Client: The target is a RES domain-containing protein from Cytophagia, possibly one domain of a longer chain. The binder is a 67-residue minibinder. These are the sequences.
Target: MKVFRLTKSKFASDLSGEGSKLYGGRWNHKGIPCLYLGSSRAMCVLEFSVHVKKEEIPDDLVFVEVILPKCEIFKLTKENLPEDWFSQKISMEIGSNILKENKYLVFQVPSAIIPDEFNYVLNPLHSDFSKVKIKSTVAYHLDERIKQ
Starting binder: MVEDLTIEEKREILAKEIALENSGFSIPGPEFLSNAEDAEKALKYFQPEDPRILEVFERLIELLKKQ

The two are predicted to dock like this:
């Protein structure tokens, strides 16, 4: 299965989840490593673009195409999440419990921006993590019309 | 000016920079860069090349050491 990451080139080969471990994220508390991946390059651009102004756009962005092995994917949906899941306090707790249980290499999450679209959370501590591969790293320059 | 920014404003700027590393998934919790040790670890990991971001990190660390 193909999944995508948009990041600065210096982090392109770093699948450790060390960044998210240092400061937490939407689906993880500080101290728990994980890697966030988009279902598409377009999803990565969307998730990135809500956080930056036009003048803040880096010039060293890359798309990283990541290949996941065949695996059972635990799916979080609007239907099986509590109604207030879009609160980061709630989603952090749910995702952290899944990561700490360490049953799944990857779980699927709804986008907080477009909840019918999906992203993925990769657990670098899972036994199947060694089967995860980077297929490509390709430079990307964000189209300035996205931030008009 | 960086010197005019509050601790919370500095954290917000750094949260945006970190979001770039995590494809926009990183939103800071209450413990985000709340002490000098954590801020120094984050600076060492991110190694920002933008001198404005570096200055925000350094000023935040300095202020946190005074607490």
């Amino acid at each position: 299965m193909k999944v995508f990451r948009l990041t600065k080139s210096k982090f392109a080969s770093d699948l450790s989840g060390e960044g998210s471990k240092l400061y937490g994220g939407r689906w993880n508390h500080k101290g728990i490593p994980c890697l966030y991946l988009g279902s598409s390059r377009a999803m990565c651009v969307l998730e990135f673009s809500v956080h930056v102004k036009k003048e803040e756009i880096p010039d060293d962005l890359v798309f990283v195409e990541v290949i996941l092995p065949k695996c059972e994917i635990f799916k979080l949906t609007k239907e099986n999440l509590p109604e207030d899941w879009f609160s980061q306090k709630i989603s952090m707790e749910i995702g952290s419990n899944i990561l700490k249980e360490n049953k799944y290499l990857v779980f699927q999450v709804p986008s907080a921006i477009i909840p019918d679209e999906f992203n993925y959370v990769l657990n670098p501590l899972h036994s199947d993590f060694s089967k995860v591969k980077i297929k490509s790293t390709v430079a990307y320059h964000l189209d300035e019309r996205i931030k008009q | 000016m960086v010197e005019d920014l509050t601790i919370e404003e500095k954290r917000e700027i750094l949260a945006k920079e970190i979001a770039l590393e995590n494809s926009g998934f990183s939103i800071p919790g209450p413990e985000f860069l709340s002490n000098a040790e954590d801020a120094e670890k984050a600076l060492k990991y991110f190694q920002p090349e933008d001198p404005r971001i570096l200055e925000v990190f350094e000023r935040l660390i300095e202020l946190l050491k005074k607490q």
What kind of surface does the binder face?

Consultant: A mixed one. RES domains are named for conserved arginine, glutamate and serine residues, but the site is best read by its chemistry. Greasy and aromatic target residues (F11, L22, Y23, Y36, L37, F48, P58) sit among positive ones (R5, K8, K10, R26, K30) and a few acids (D14, E18, E47, D60). The starting binder covers them with two helices and the loop between. On helix 1, L20 rests on target K8, F48 and P58, while E21 pairs with target R5. In the loop, F25 lies against target Y36, E47 and N119. On helix 2, Y45 covers target F11 and L22. Everything here, structures and outcomes alike, is computed; nothing has been measured.

Client: Step 1 is F46→Y, on helix 2. Does it help, hurt or do nothing?

Consultant: It is predicted to help, so it enters the template. F46 touches target F11 and Y23, and its backbone hydrogen-bonds to K10. Y46 keeps the backbone bond and the F11 contact, loses Y23, and gains a hydrogen bond to K8. The likely reason is that tyrosine's hydroxyl gives the ring a polar partner at an edge rich in lysines. The gain comes despite E21 losing its salt bridge to target R5 in this model.

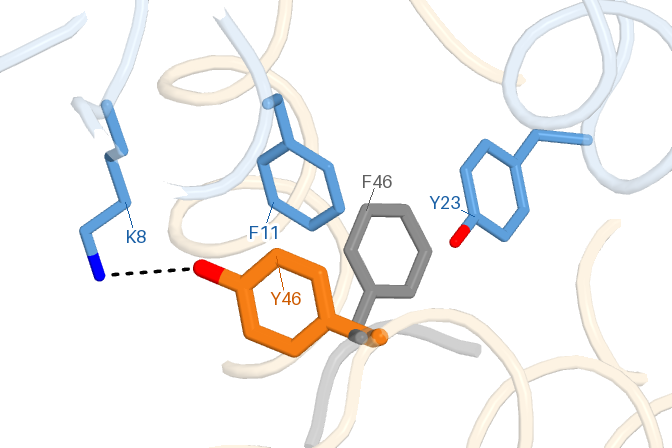
F46→Y on the binder, with the old side chain in gray, the new one in orange and target residues K8, F11 and Y23 in blue. Each close-up shows one of several predicted models, with close polar atoms joined by dashes; the text goes by what most predictions agree on, which may be fewer bonds.

Client: Step 2 is F32→Q, in the loop. Would this variant outcompete the template for the target?

Consultant: No, the prediction is that it plausibly loses, and the template stays. F32 rests on target Y23, and Q32 still touches it. E21 even regains its salt bridge to target R5. The contact list therefore doesn't show the cost. A fair inference is that a polar amide is a poorer partner for an aromatic ring than phenylalanine is.

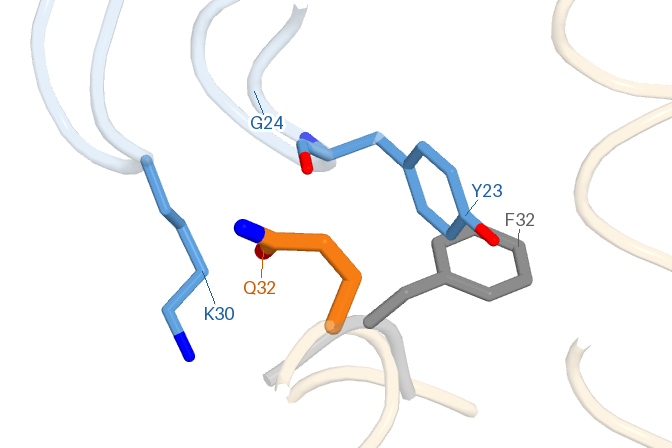
F32→Q on the binder, with target residues Y23, G24 and K30.

Client: Step 3 is S23→G, where the loop begins. Any binding penalty?

Consultant: None is predicted; it's a bonus, and G23 joins the template. S23 pairs backbone to backbone with target L6 and F48, and its side chain also bonds to the L6 backbone and touches L6. Glycine gives up the side-chain contacts but keeps both backbone pairings. Those pairings probably matter more here than the small side chain does.

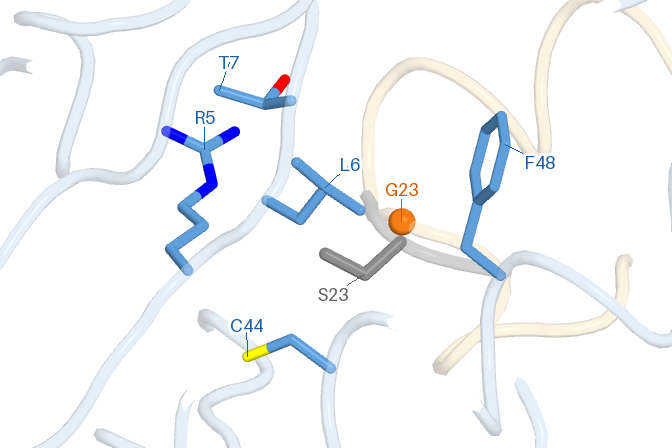
S23→G on the binder, with target residues R5, L6, T7, C44 and F48.

Client: Step 4 pairs E21→Y, on helix 1, with I27→Y, in the loop. Helps, hurts or neutral?

Consultant: It hurts, by a large predicted margin, so the template is unchanged. Y21 keeps its backbone bond to target T7 and its contact with F11, and adds one with K8. Y27 keeps its contact with H51 and its backbone bond to Q88. With so much preserved, the contacts don't explain the drop. Losing E21's negative charge close to target R5 and K8 is a plausible cause, but this pair alone can't say which mutation is to blame.

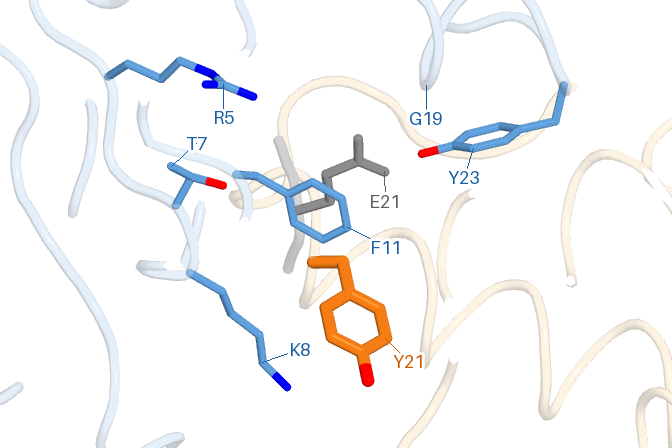
E21→Y on the binder, with target residues R5, T7, K8, F11, G19 and Y23.

Client: Step 5 brings back F32→Q, now with G23 in the template. Does the variant outcompete it this time?

Consultant: Plausibly not; it is again predicted to lose, and the template stands. Q32 touches target Y23 and now also bonds to that residue's backbone. Elsewhere, S26 loses its bond to the target G24 backbone, and D38 loses contact with K30. The extra hydrogen bond apparently doesn't make up for the missing aromatic ring.

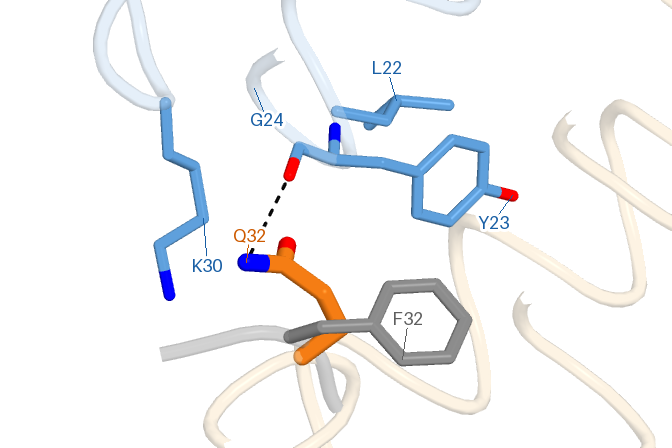
F32→Q on the binder in the newer template, with target residues L22, Y23, G24 and K30.

Client: Step 6 combines two loop mutations, G24→L and I27→E. Any penalty?

Consultant: Yes, a penalty is predicted, and neither is kept. G24's backbone bonds to target H51; L24 loses that and leans on S20, Y23 and Y36 instead. E27 keeps its backbone bond to Q88 but drops its contact with H51. Next door, G23 loses both backbone pairings, with target L6 and F48. Leucine's bulk may push the loop out of place, though the two mutations can't be separated.

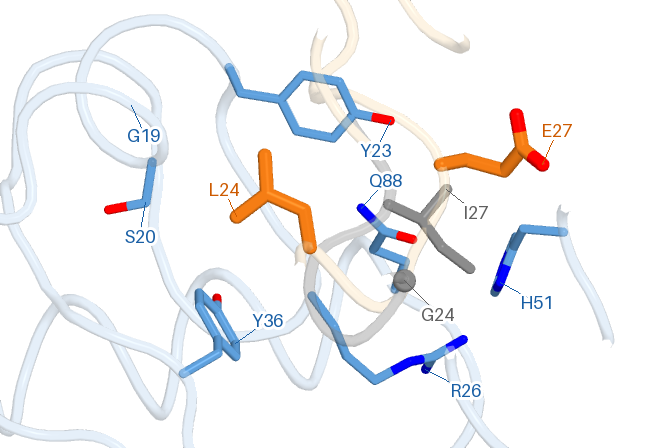
G24→L and I27→E on the binder, with target residues G19, S20, Y23, R26, Y36, H51 and Q88.

Client: Step 7 is K41→Y, on helix 2. How does it rate?

Consultant: It is predicted to hurt, and the template stays. K41 rests on target L22. Y41 does too, and adds a hydrogen bond to E18. Around it, though, Y45 loses its contact with L22, and A42 moves from target Y23 to L22. Perhaps the larger ring crowds its neighbors; the contacts only hint at it.

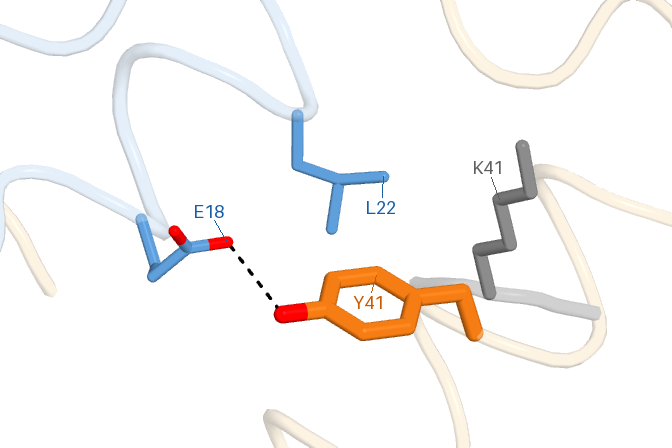
K41→Y on the binder, with target residues E18 and L22.

Client: Step 8 is E21→R, which reverses the charge on helix 1. Would it outcompete the template?

Consultant: No, it is expected to lose by a wide margin, and E21 remains. R21 keeps the backbone bond to target T7 and the contact with F11, and even forms a salt bridge with D14. Yet Y45 loses its contact with F11, K41 with L22 and D38 with K30. A positive charge near target R5 and K8 is probably unwelcome.

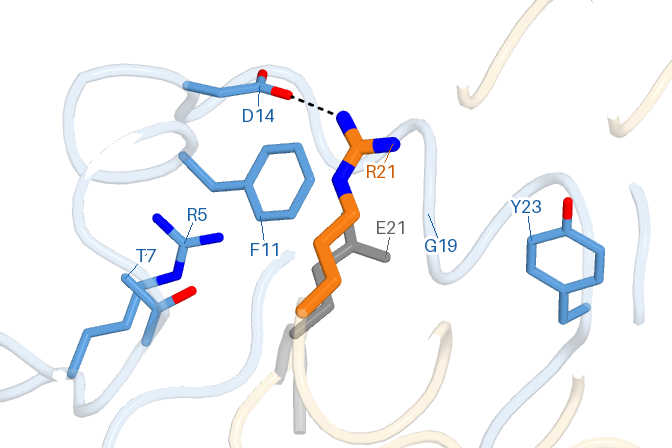
E21→R on the binder, with target residues R5, T7, F11, D14, G19 and Y23.

Client: Step 9 tries E21→Y by itself, without the I27 change. Any binding penalty?

Consultant: Yes, a large one is predicted, so E21 stays. The local picture matches step 4: Y21 keeps target T7 and F11 and adds K8. This mutation is therefore enough to cause a large predicted loss alone, while the share of I27→Y in step 4 stays unknown. Tyrosine and arginine have little in common here except that both remove the negative charge, which makes that the likeliest reason.

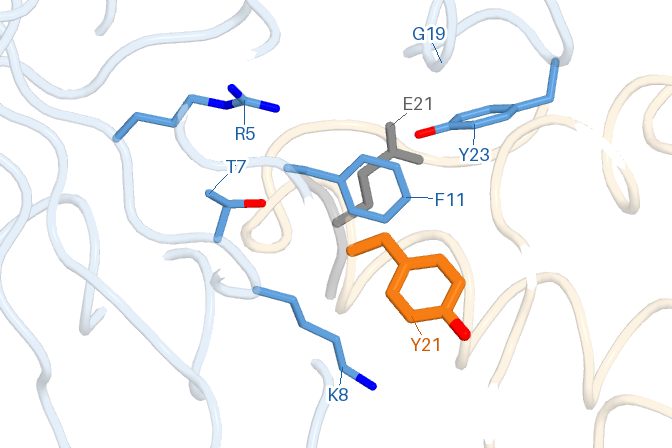
E21→Y alone on the binder, with target residues R5, T7, K8, F11, G19 and Y23.

Client: Step 10 joins F25→M, in the loop, with A42→L, on helix 2. Helps, hurts or neutral?

Consultant: It is predicted to help, and both mutations enter the template. M25 keeps contact with target Y36, L37, E47 and N119 but gives up G38 and C44. L42 stays on target Y23 and reaches L22 as well. N22 gains a hydrogen bond to Y23, while Y46 loses its bond to K8. Leucine's extra greasy surface could well contribute, but nothing isolates either mutation, so the credit stays shared.

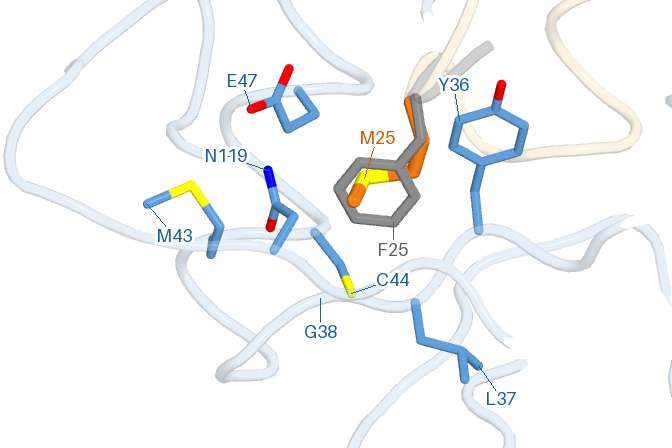
F25→M on the binder, with target residues Y36, L37, G38, M43, C44, E47 and N119.

Client: Step 11 is P48→R, just after helix 2. Does the variant outcompete the template?

Consultant: No, it plausibly loses, and by a large predicted margin; P48 stays. P48 makes only marginal contact with target K10. R48 puts a positive charge close to both K8 and K10, and repulsion is the natural inference. On helix 1, L20 also loses its contacts with K8 and P58.

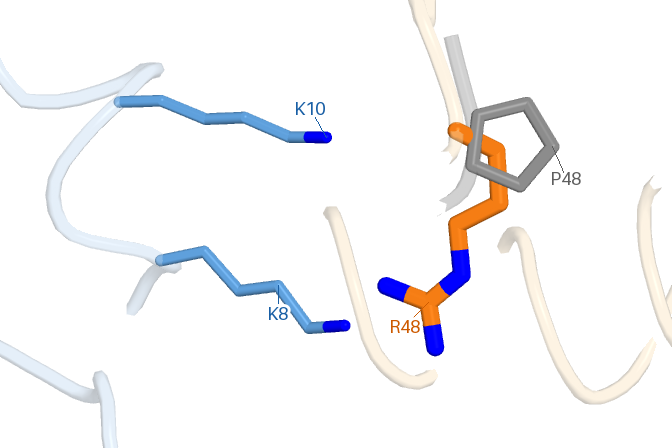
P48→R on the binder, with target residues K8 and K10.

Client: Step 12 pairs L20→Q, on helix 1, with Q47→P, after helix 2. Any penalty?

Consultant: Yes, a large one is predicted, and the template is unchanged. L20 rests on target K8, F48 and P58, and Q47's backbone bonds to K10. In the variant, the model can't place either new residue with confidence, so no replacement contacts can be read. Putting a polar side chain on a greasy patch is a likely part of the problem, but the blame can't be divided.

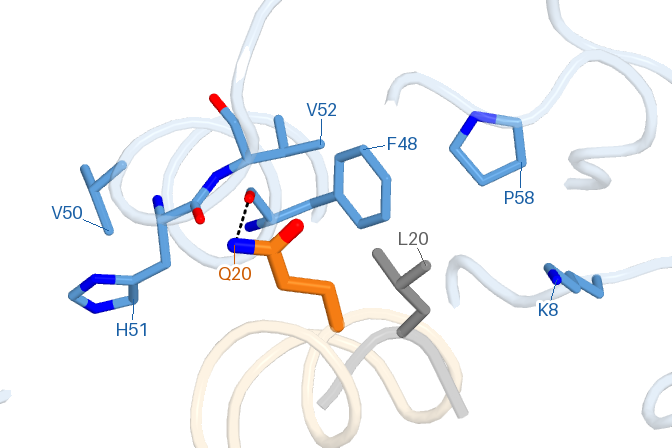
L20→Q on the binder, with target residues K8, F48, V50, H51, V52 and P58.

Client: Step 13 joins G23→F, in the loop, with D38→E, on helix 2. How does it rate?

Consultant: It is predicted to hurt badly, and neither is kept. F23 gathers many contacts, including target L6, Y36, L37 and F48, but keeps only the backbone pairing with F48 and loses the one with L6. E38 keeps the salt bridge to target K30. The bulk at position 23 is the likelier culprit, though D38→E isn't tested alone.

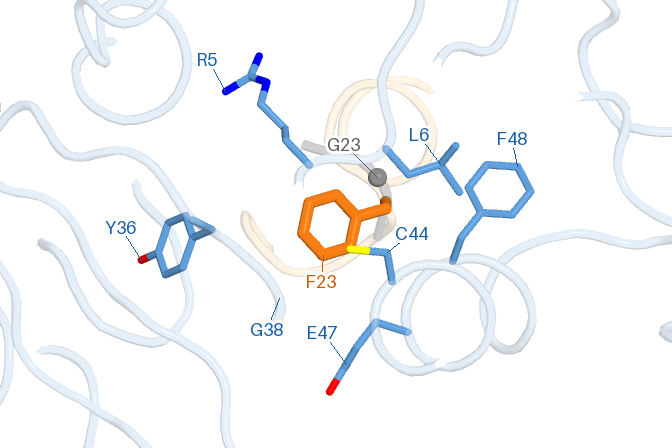
G23→F on the binder, with target residues R5, L6, Y36, G38, C44, E47 and F48.

Client: Step 14 is Y45→W, on helix 2. Would it outcompete the template?

Consultant: Plausibly not; the prediction has them evenly matched, and the template keeps Y45. Both rings cover target F11, E18, G19 and L22. Tryptophan loses tyrosine's hydrogen bond to D14, while E17 elsewhere gains a salt bridge to K8. Broad aromatic cover seems to be what counts here.

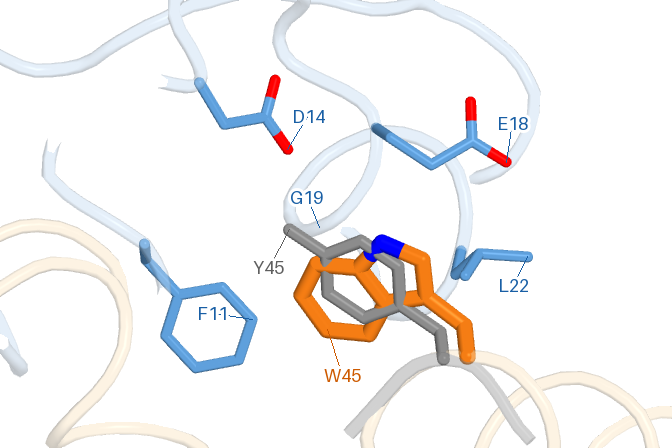
Y45→W on the binder, with target residues F11, D14, E18, G19 and L22.

Client: Step 15 is S26→V, in the loop. Any binding penalty?

Consultant: Yes, one is predicted, and S26 stays. Its side chain bonds to the target R26 backbone, and it touches Y36. V26 loses both and touches Y23 instead, while P28 lets go of Y23. Valine's side chain can't hydrogen-bond, which probably accounts for some of the loss.

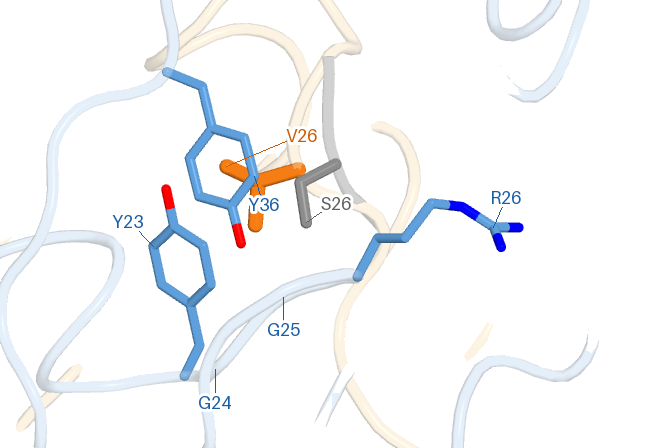
S26→V on the binder, with target residues Y23, G24, G25, R26 and Y36.

Client: Step 16 pairs L20→I, on helix 1, with I27→P, in the loop. Helps, hurts or neutral?

Consultant: It is predicted to hurt, so the template stands. I20 keeps all of L20's contacts, with target K8, F48 and P58. P27 keeps its backbone bond to Q88 but loses H51, and L42 loses Y23. The lost greasy contacts may matter, but the two mutations remain entangled.

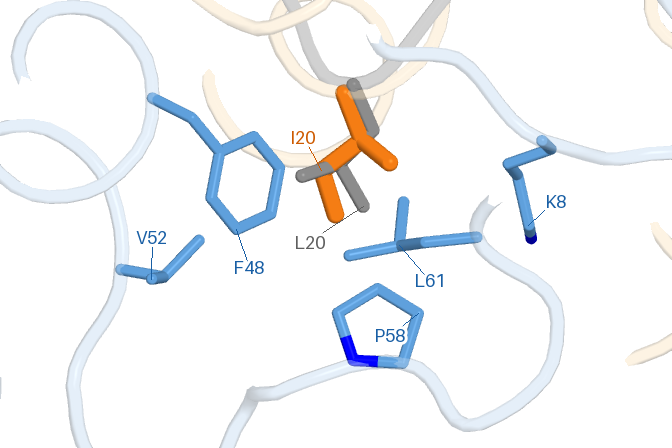
L20→I on the binder, with target residues K8, F48, V52, P58 and L61.

Client: Which design comes out best, then?

Consultant: The template from step 10, carrying S23→G, F25→M, A42→L and F46→Y. It is predicted to be far better than the start, with a confidently modelled interface.
Final binder: MVEDLTIEEKREILAKEIALENGGMSIPGPEFLSNAEDAEKLLKYYQPEDPRILEVFERLIELLKKQ

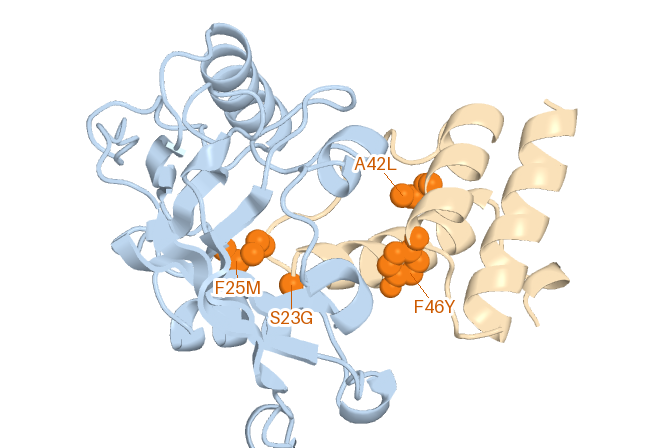
The whole final complex, with the target in pale blue, the binder in pale orange and the side chains that differ from the start as orange spheres.

Client: So what does this target want from a binder?

Consultant: On helix 1, the predictions favor a glutamate at position 21, near target R5 and K8: both tyrosine and arginine cost a lot. They also favor leucine at 20, over F48 and P58, though its replacements were only tried alongside other mutations.

In the loop, they favor glycine at 23, where backbone pairing with target L6 and F48 seems to matter more than a side chain. Serine suits 26, and an aromatic suits 32, against Y23. Methionine at 25 is favored only together with leucine at 42, and position 27 is never tested alone.

On helix 2, a broad aromatic at 45 covers F11 and L22, with tyrosine and tryptophan about equal. Tyrosine is favored over phenylalanine at 46, and lysine over tyrosine at 41. D38 keeps a salt bridge to K30 in the final model.

What to avoid is added positive charge near target R5, K8 and K10, as at positions 21 and 48. Bulk at 23 also looks risky, as does a polar side chain in place of a greasy one at 20 or 32. New contacts alone are a poor guide: several variants gain them and are still predicted to bind less well.